A binder for this site had to reconcile two kinds of chemistry: hydrophobic and aromatic side chains that favor burial, and nearby charged and polar groups that need partners or water. The target was a Knr4/Smi1-like domain-containing protein from Microbulbifer, possibly a single domain of it, and the design was an 85-residue minibinder. Every structure and binding effect here came from computation, not measurement.

Target sequence: MSTQDIESRLLGIKQQLKRLSGLDQDCSLFGAERWKYNFRRFSEEEVNGIEKQYNISLPQEFRAFLLEIGFGAADSYGANVEGLPHYYQDDEDEYPMSEGTIDIAEIGCGIEFMLVINGVHRGEVWVTQSYREPQPWSSSYLNWYEDWLAKSLESLEVPQNPPKG

Starting design, the first running best: MRRRRFNDYGELEEKINNVDYIEEEAEEILEEIKEYDEDAMEEFKEEFDELVDNRDSDDFKERLREFFDKVYHAYRELRRRRRRR

A model of the two together, with the target as the first chain:
């Protein structure tokens, strides 16, 4: 995936987030009540600091997302008090936590999405329930985010009480 | 590749809005915490029972989110500390 392709996708995501925030004024989606669609872009220095602090290299799509959009959006349901990515790795944990992950969303009932940082599945998004029985969910961060946006927009653009049928 | 437990976001949304499922998950995570720290489990259980007693409140979903956020962070720390020993 090219850098130009990532930049184009991020522009589309920004536009869809602006549209979504306008439709979801009650902040009813995936933690939006807490973050209210407030984004703060990370500086290059901040991202470099995260990578140095944890001695990791962020997957390209996620790194670009932090720089152009930020973290703590509607999809960061309650997981990050200060809106910062937190790297977790423990050799004794189940895969993929054993290879290193960043929690990118918690959508309720302990259902958590994780970005895999190292290993053969680096860059994939996995889902777990309270760190039990993790399973693959999406092939990349932007695929995951775009899928969430599409689902969210669809749910808000369809009448809440659709015609009987 | 492992078989998915969750088929799509629609299924996830149904689960997070189903009180019976929420209560089931709370029971499961509390049993996990009990393995590490029974006193912490008992404190969380008291909080959860009070929360569920008020499940008809307009802010129930937000309070449930806050509860699981608290429990999730505590569980993660308990696992880290146990393994460092």
């Amino acid at each position: 995936m090219s850098t130009q392709d990532i930049e184009s996708r991020l522009l589309g995501i920004k536009q869809q987030l602006k549209r979504l925030s306008g439709l979801d004024q009650d902040c009813s989606l995936f933690g939006a009540e807490r973050w209210k669609y407030n984004f703060r872009r990370f500086s290059e220095e901040e991202v470099n600091g995260i990578e140095k602090q944890y001695n990791i290299s962020l997957p390209q799509e996620f790194r670009a997302f932090l720089l152009e959009i930020g973290f703590g959006a509607a999809d960061s349901y309650g997981a990050n008090v200060e809106g910062l990515p937190h790297y977790y790795q423990d050799d004794e944990d189940e895969y993929p936590m054993s290879e290193g992950t960043i929690d990118i969303a918690e959508i309720g009932c302990g259902i958590e999405f994780m970005l895999v940082i190292n290993g053969v599945h680096r860059g994939e998004v996995w889902v777990t329930q309270s760190y039990r029985e993790p399973q693959p969910w999406s092939s990349s961060y932007l695929n995951w985010y775009e899928d969430w946006l599409a689902k969210s927009l669809e749910s808000l653009e369809v009448p809440q009480n659709p015609p009987k049928g | 590749m492992r078989r998915r437990r969750f088929n799509d976001y629609g299924e996830l949304e149904e689960k997070i809005n189903n009180v019976d499922y929420i209560e089931e998950e709370a029971e499961e995570i509390l049993e996990e915490i009990k393995e590490y720290d029974e006193d912490a489990m008992e404190e969380f259980k008291e909080e959860f029972d009070e929360l569920v007693d008020n499940r008809d409140s307009d802010d129930f979903k937000e309070r449930l989110r806050e509860f699981f956020d608290k429990v999730y962070h505590a569980y993660r720390e308990l696992r880290r500390r146990r393994r460092r020993r």

## Round 1: I16M, R79K

I16M with R79K presumably made the binder far inferior to the running best. In binder helix 1, I16 had rested on target I107, G108 and C109; in helix 4, R79 had paired with target D93. Both edits were chemically mild, and without a reliable pose the loss went unexplained.

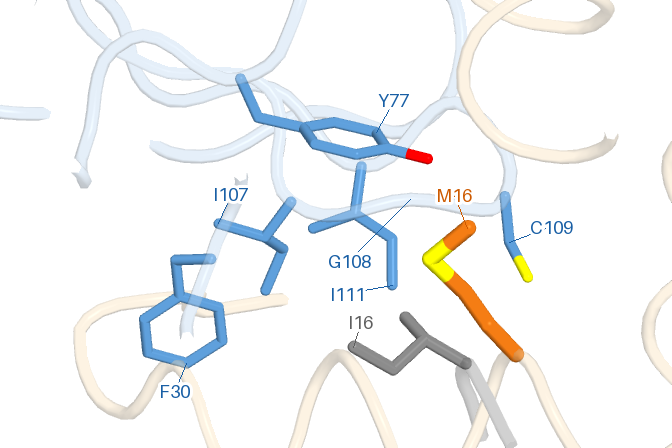
I16M on the earlier pose near target I107, G108 and C109, with the old side chain gray, the new orange and target residues blue. Throughout, dashed lines are the polar contacts of just the one model drawn; the text goes by what most predictions agree on, which may be fewer bonds.

## Round 2: Y9N, E62K, Y75I

Y9N, E62K and Y75I rendered the binder much less potent in the prediction, with no dependable pose. In helix 1, binder Y9 had lain against target F113, W137, D147 and W148, which small, polar asparagine would probably cover poorly. In helix 4, binder Y75 had met target Y131, while E62 had sat near the like-charged target E33.

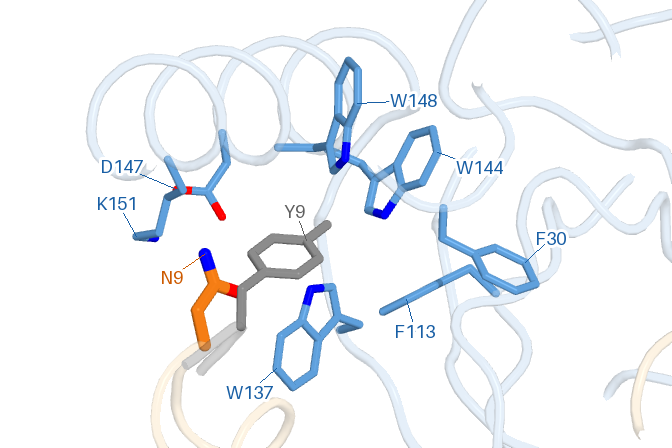
Y9N among target F113, W137, W144 and W148.

## Round 3: R4N, F6I

R4N with F6I was a predicted setback for binding. In the binder's N-terminal loop, R4 had hydrogen-bonded to the backbone of target P136 and W137, and F6 had touched target I111, V127 and W137. The variant could not be placed with confidence.

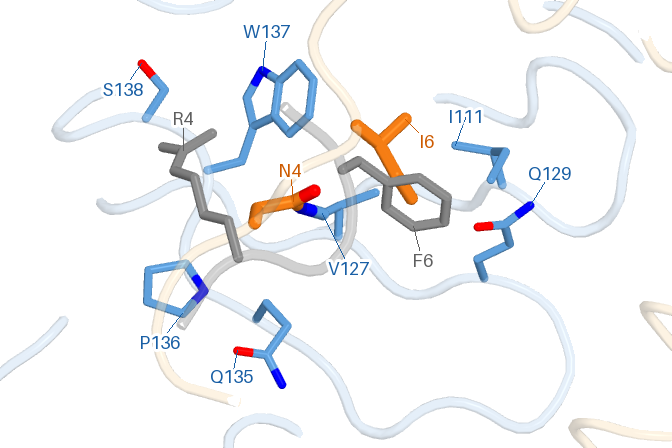
R4N and F6I near target I111, V127 and W137.

## Round 4: E28W, E66R

Our model suggested that E28W with E66R hardly affected recognition. In binder helix 2, W28 leaned on target R132, which E28 had only grazed, but binder E32 lost that contact as the pose moved. R66 brought helix 4 a like-charge encounter with target R34. Gains and costs may have cancelled, and neither edit was kept.

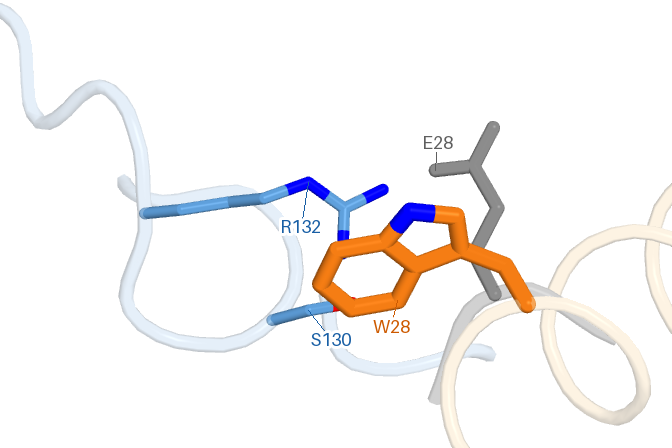
E28W beside target S130 and R132.

## Round 5: N7S, E32K

Per the model, N7S with E32K probably impaired recognition severely, leaving no credible pose. Binder loop residue N7 had only brushed target W137. E32, in helix 2, had lain against target R132, so reversing its charge may have caused repulsion.

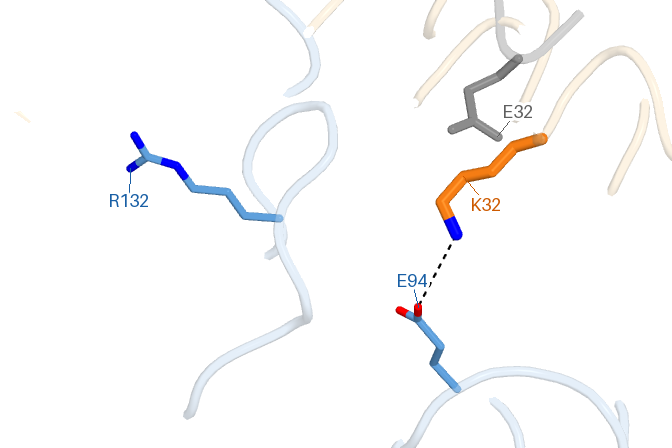
E32K near target E94 and R132.

## Round 6: R5I, N7K, Y9W

R5I, N7K and Y9W presumably left the binder on par with the running best. Binder W9 extended the tyrosine's reach to target I107 and K151 and hydrogen-bonded to target D147. In the loop, I5 gave up the arginine's salt bridge with target E133, perhaps offsetting that gain, while K7 remained peripheral. None was retained.

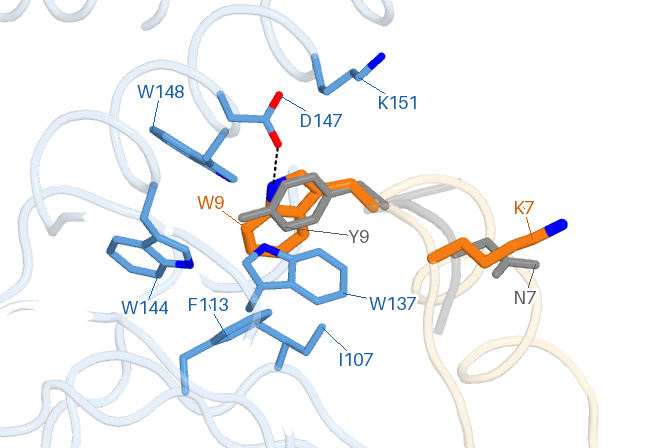
Y9W and N7K, with target F113, W137, D147 and W148.

## Round 7: R2H, R5P, F6W

R2H, R5P and F6W rendered the binder far less potent in the prediction, and its pose uncertain. Binder R2 had lacked a steady partner. Proline, having no backbone NH, may have disrupted binder R5's backbone hydrogen bond to target Q135, and tryptophan may have crowded the space F6 had filled.

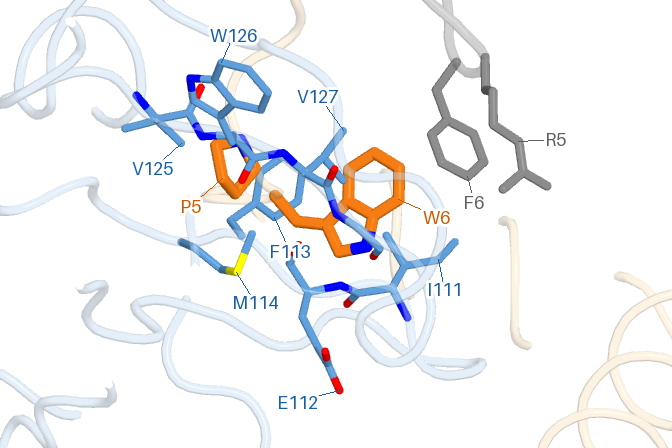
F6W and R5P on the earlier pose, near target I111, F113 and V127.

## Round 8: D8N, R80K

D8N with R80K was a computed setback for binding, without a trustworthy pose. Binder D8, in the loop, and R80, in helix 4, had merely skimmed target W137 and Y88, respectively. Such faint contacts did not explain the result.

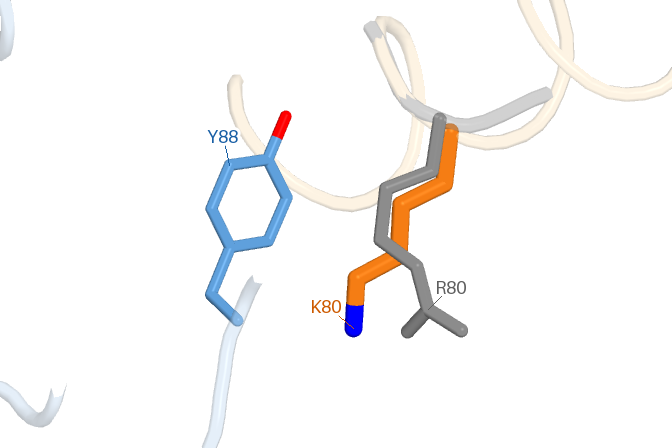
R80K on the earlier pose, beside target Y88.

## Round 9: R4F, F6V, Y9W

Our model suggested that R4F, F6V and Y9W greatly enhanced recognition, and this variant became the running best. Binder W9 again spread across target I107, F113, W137, W144 and W148, hydrogen-bonding to target D147. Binder F4 settled on target W137 and S138, while V6 gave up the phenylalanine's contacts. The pose shifted, bringing binder E28 and E32 onto target Y131.

The broad indole ring plausibly suited this aromatic patch, but round 6 had included it without benefit, so credit belonged to the combination.

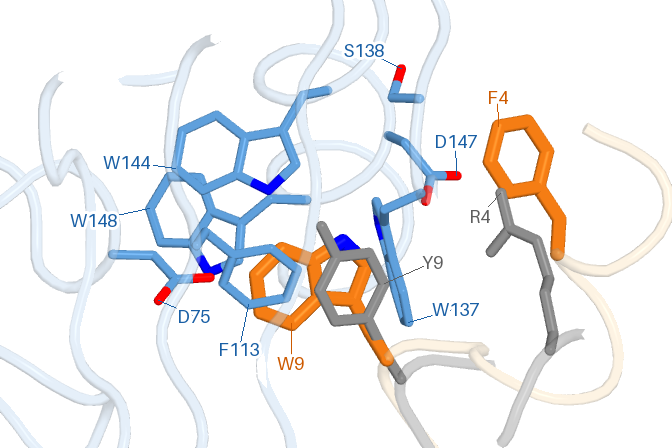
Y9W and R4F with target F113, W137, S138 and W148.

## Round 10: Y75Q, R79L

Per the model, Y75Q with R79L probably weakened recognition sharply, and no convincing pose emerged. Binder helix 4 lost both the ring that met target Y131 and the charge that now paired with target E94. Leucine cannot form a salt bridge, though either edit might have been responsible.

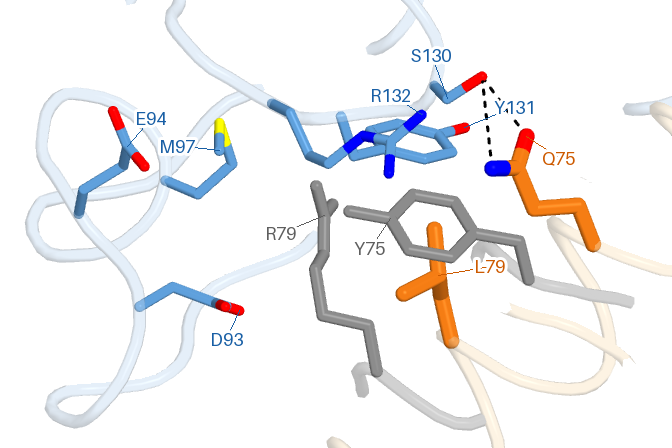
Y75Q and R79L near target D93, E94 and Y131.

## Round 11: N7T, L12Y

N7T with L12Y presumably made the binder greatly inferior to the running best. Binder N7 had lacked steady contacts, but L12, in helix 1, had nestled among target I107, I111, F113 and W137. Tyrosine may have been too bulky and polar there, although no reliable pose confirmed this.

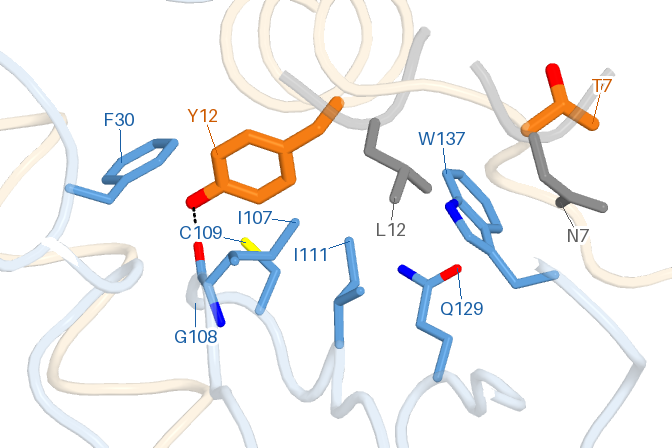
L12Y and N7T near target I107, I111 and W137.

## Round 12: E28M, Y72H

E28M with Y72H rendered the binder neither more nor less potent in the prediction. Binder M28 kept the contact with target Y131. In helix 4, H72 preserved the tyrosine's packing on target G110, E112 and S130 and its hydrogen bond to E112, adding one to S130. Another polar ring apparently served, but the edits were not kept.

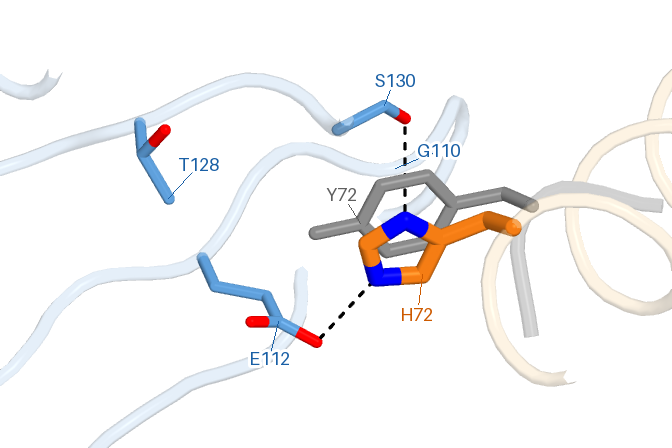
Y72H against target G110, E112 and S130.

## Round 13: E28K, R83K

E28K with R83K was a major predicted setback for binding. Binder K28 left target Y131 and hovered near R132, whose positive charge may have repelled it. In the binder's tail, K83 lost the arginine's bonds to target E92 and D93. The pose moved, also breaking the salt bridge between binder E25 and target R132.

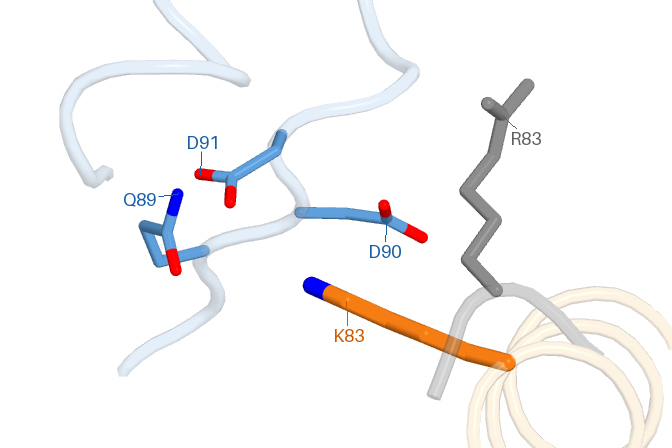
R83K near target Q89, D90 and D91, with the old binder laid onto the new pose.

## Round 14: K15F, R80I

Our model suggested that K15F with R80I strongly hindered recognition. In binder helix 1, F15 exchanged the lysine's hydrogen bond to target Q129 for packing on it and on I111. Binder I80 kept target Y88 and added Y131. The pose shifted and binder E28 left target Y131, but the contacts did not clearly explain so large a loss.

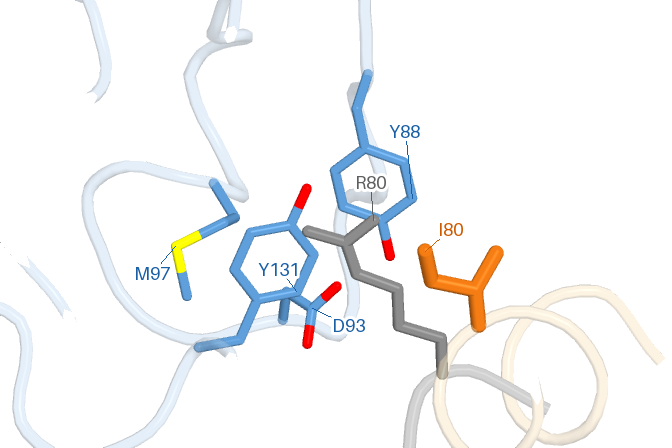
R80I near target Y88, M97 and Y131.

## Round 15: L12V, K15I, I22Y

Per the model, L12V, K15I and I22Y probably impaired recognition badly. Binder V12 no longer reached target I111 or F113, and I15 lost the hydrogen bond to target Q129 while gaining little packing. In helix 2, binder Y22 abandoned the isoleucine's contact with target C109. Thinner hydrophobic coverage in the shifted pose was a plausible cause.

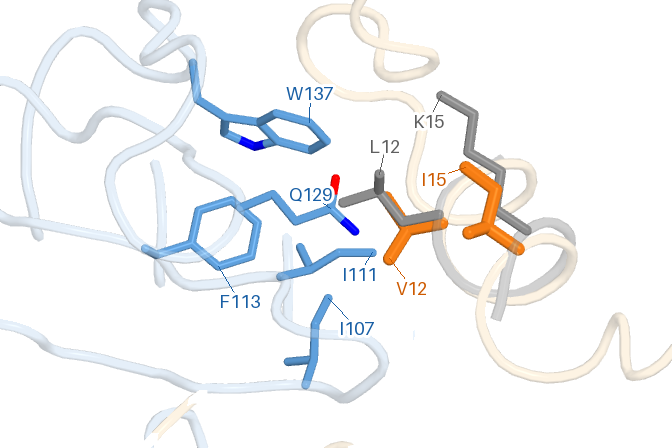
L12V and K15I near target I107, I111, F113 and Q129.

## Round 16: K15F, F68M

K15F with F68M presumably made the binder superior to the running best, which it replaced. Binder F15 lay on target I111, and M68, in helix 4, kept the phenylalanine's contact with target C109. Target Q129, no longer bonded to the lysine, hydrogen-bonded to the backbone of binder F4 and V6, as F4 left target W137 and S138. Since K15F had also appeared in round 14, its effect seemed to depend on the accompanying edit.

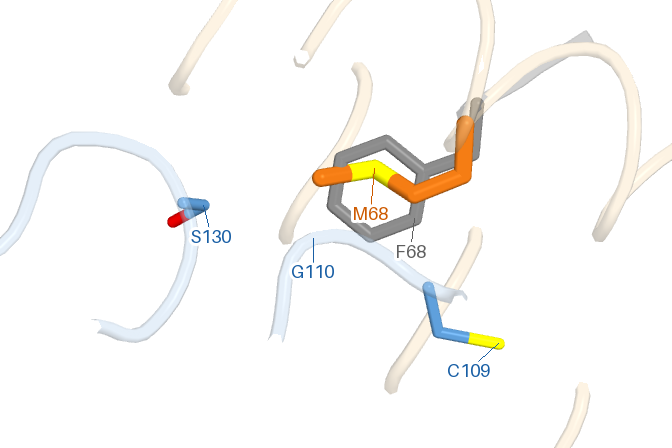
F68M beside target C109, G110 and S130.

## Round 17: L12I, N18D, E25M

L12I, N18D and E25M rendered the binder less potent in the prediction. Binder I12 lost target I107, and D18, in a loop, made no steady contact before or after. In helix 2, binder M25 still touched target S130 but forfeited the glutamate's hydrogen bond to it and salt bridge with target R132. Poorer packing and lost charge pairing may both have contributed.

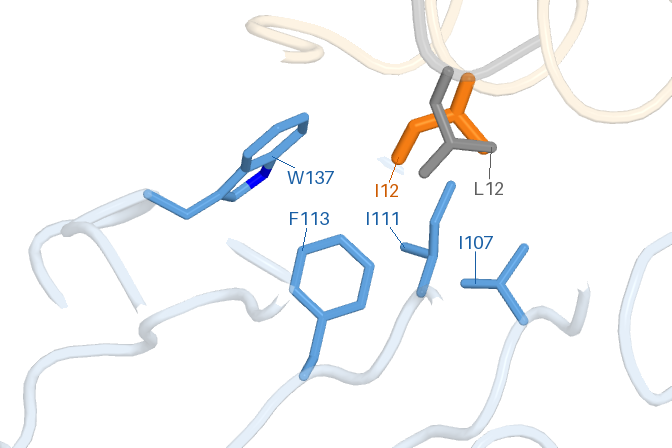
L12I among target I107, I111, F113 and W137.

## What the predictions favored

The overall best came from round 16 and carried R4F, F6V, Y9W, K15F and F68M. It was predicted to bind far better than the start, with a confidently modelled interface.

Final design: MRRFRVNDWGELEEFINNVDYIEEEAEEILEEIKEYDEDAMEEFKEEFDELVDNRDSDDFKERLREFMDKVYHAYRELRRRRRRR

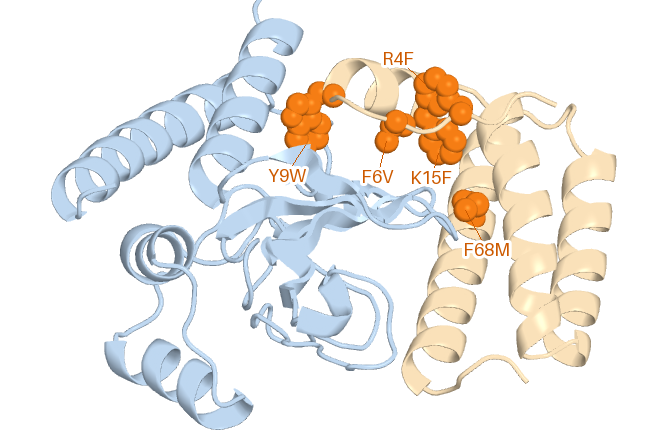
The final complex, with the target pale blue, the binder pale orange and side chains changed from the start as orange spheres.

Because edits came in groups, single-position preferences remained inferences. The predictions favored a hydrophobic face on binder helix 1: a large aromatic at 9 against the target's tryptophans and F113, leucine at 12, and, in the right setting, phenylalanine at 15 on target I111. Nonpolar binder residues 16, 22 and 68 covered target C109, while the N-terminal loop offered backbone hydrogen bonds to target Q129 and Q135.

Around that core, the predictions favored binder glutamate at 25 facing target R132, a hydrogen-bonding ring at 72 for target E112, tyrosine at 75 against target Y131, and arginines at 79 and 83 beside target E92 to E94. They disfavored variants that shrank binder residue 9, replaced L12, Y75 or R79, or put lysine at 28 or 32 near target R132.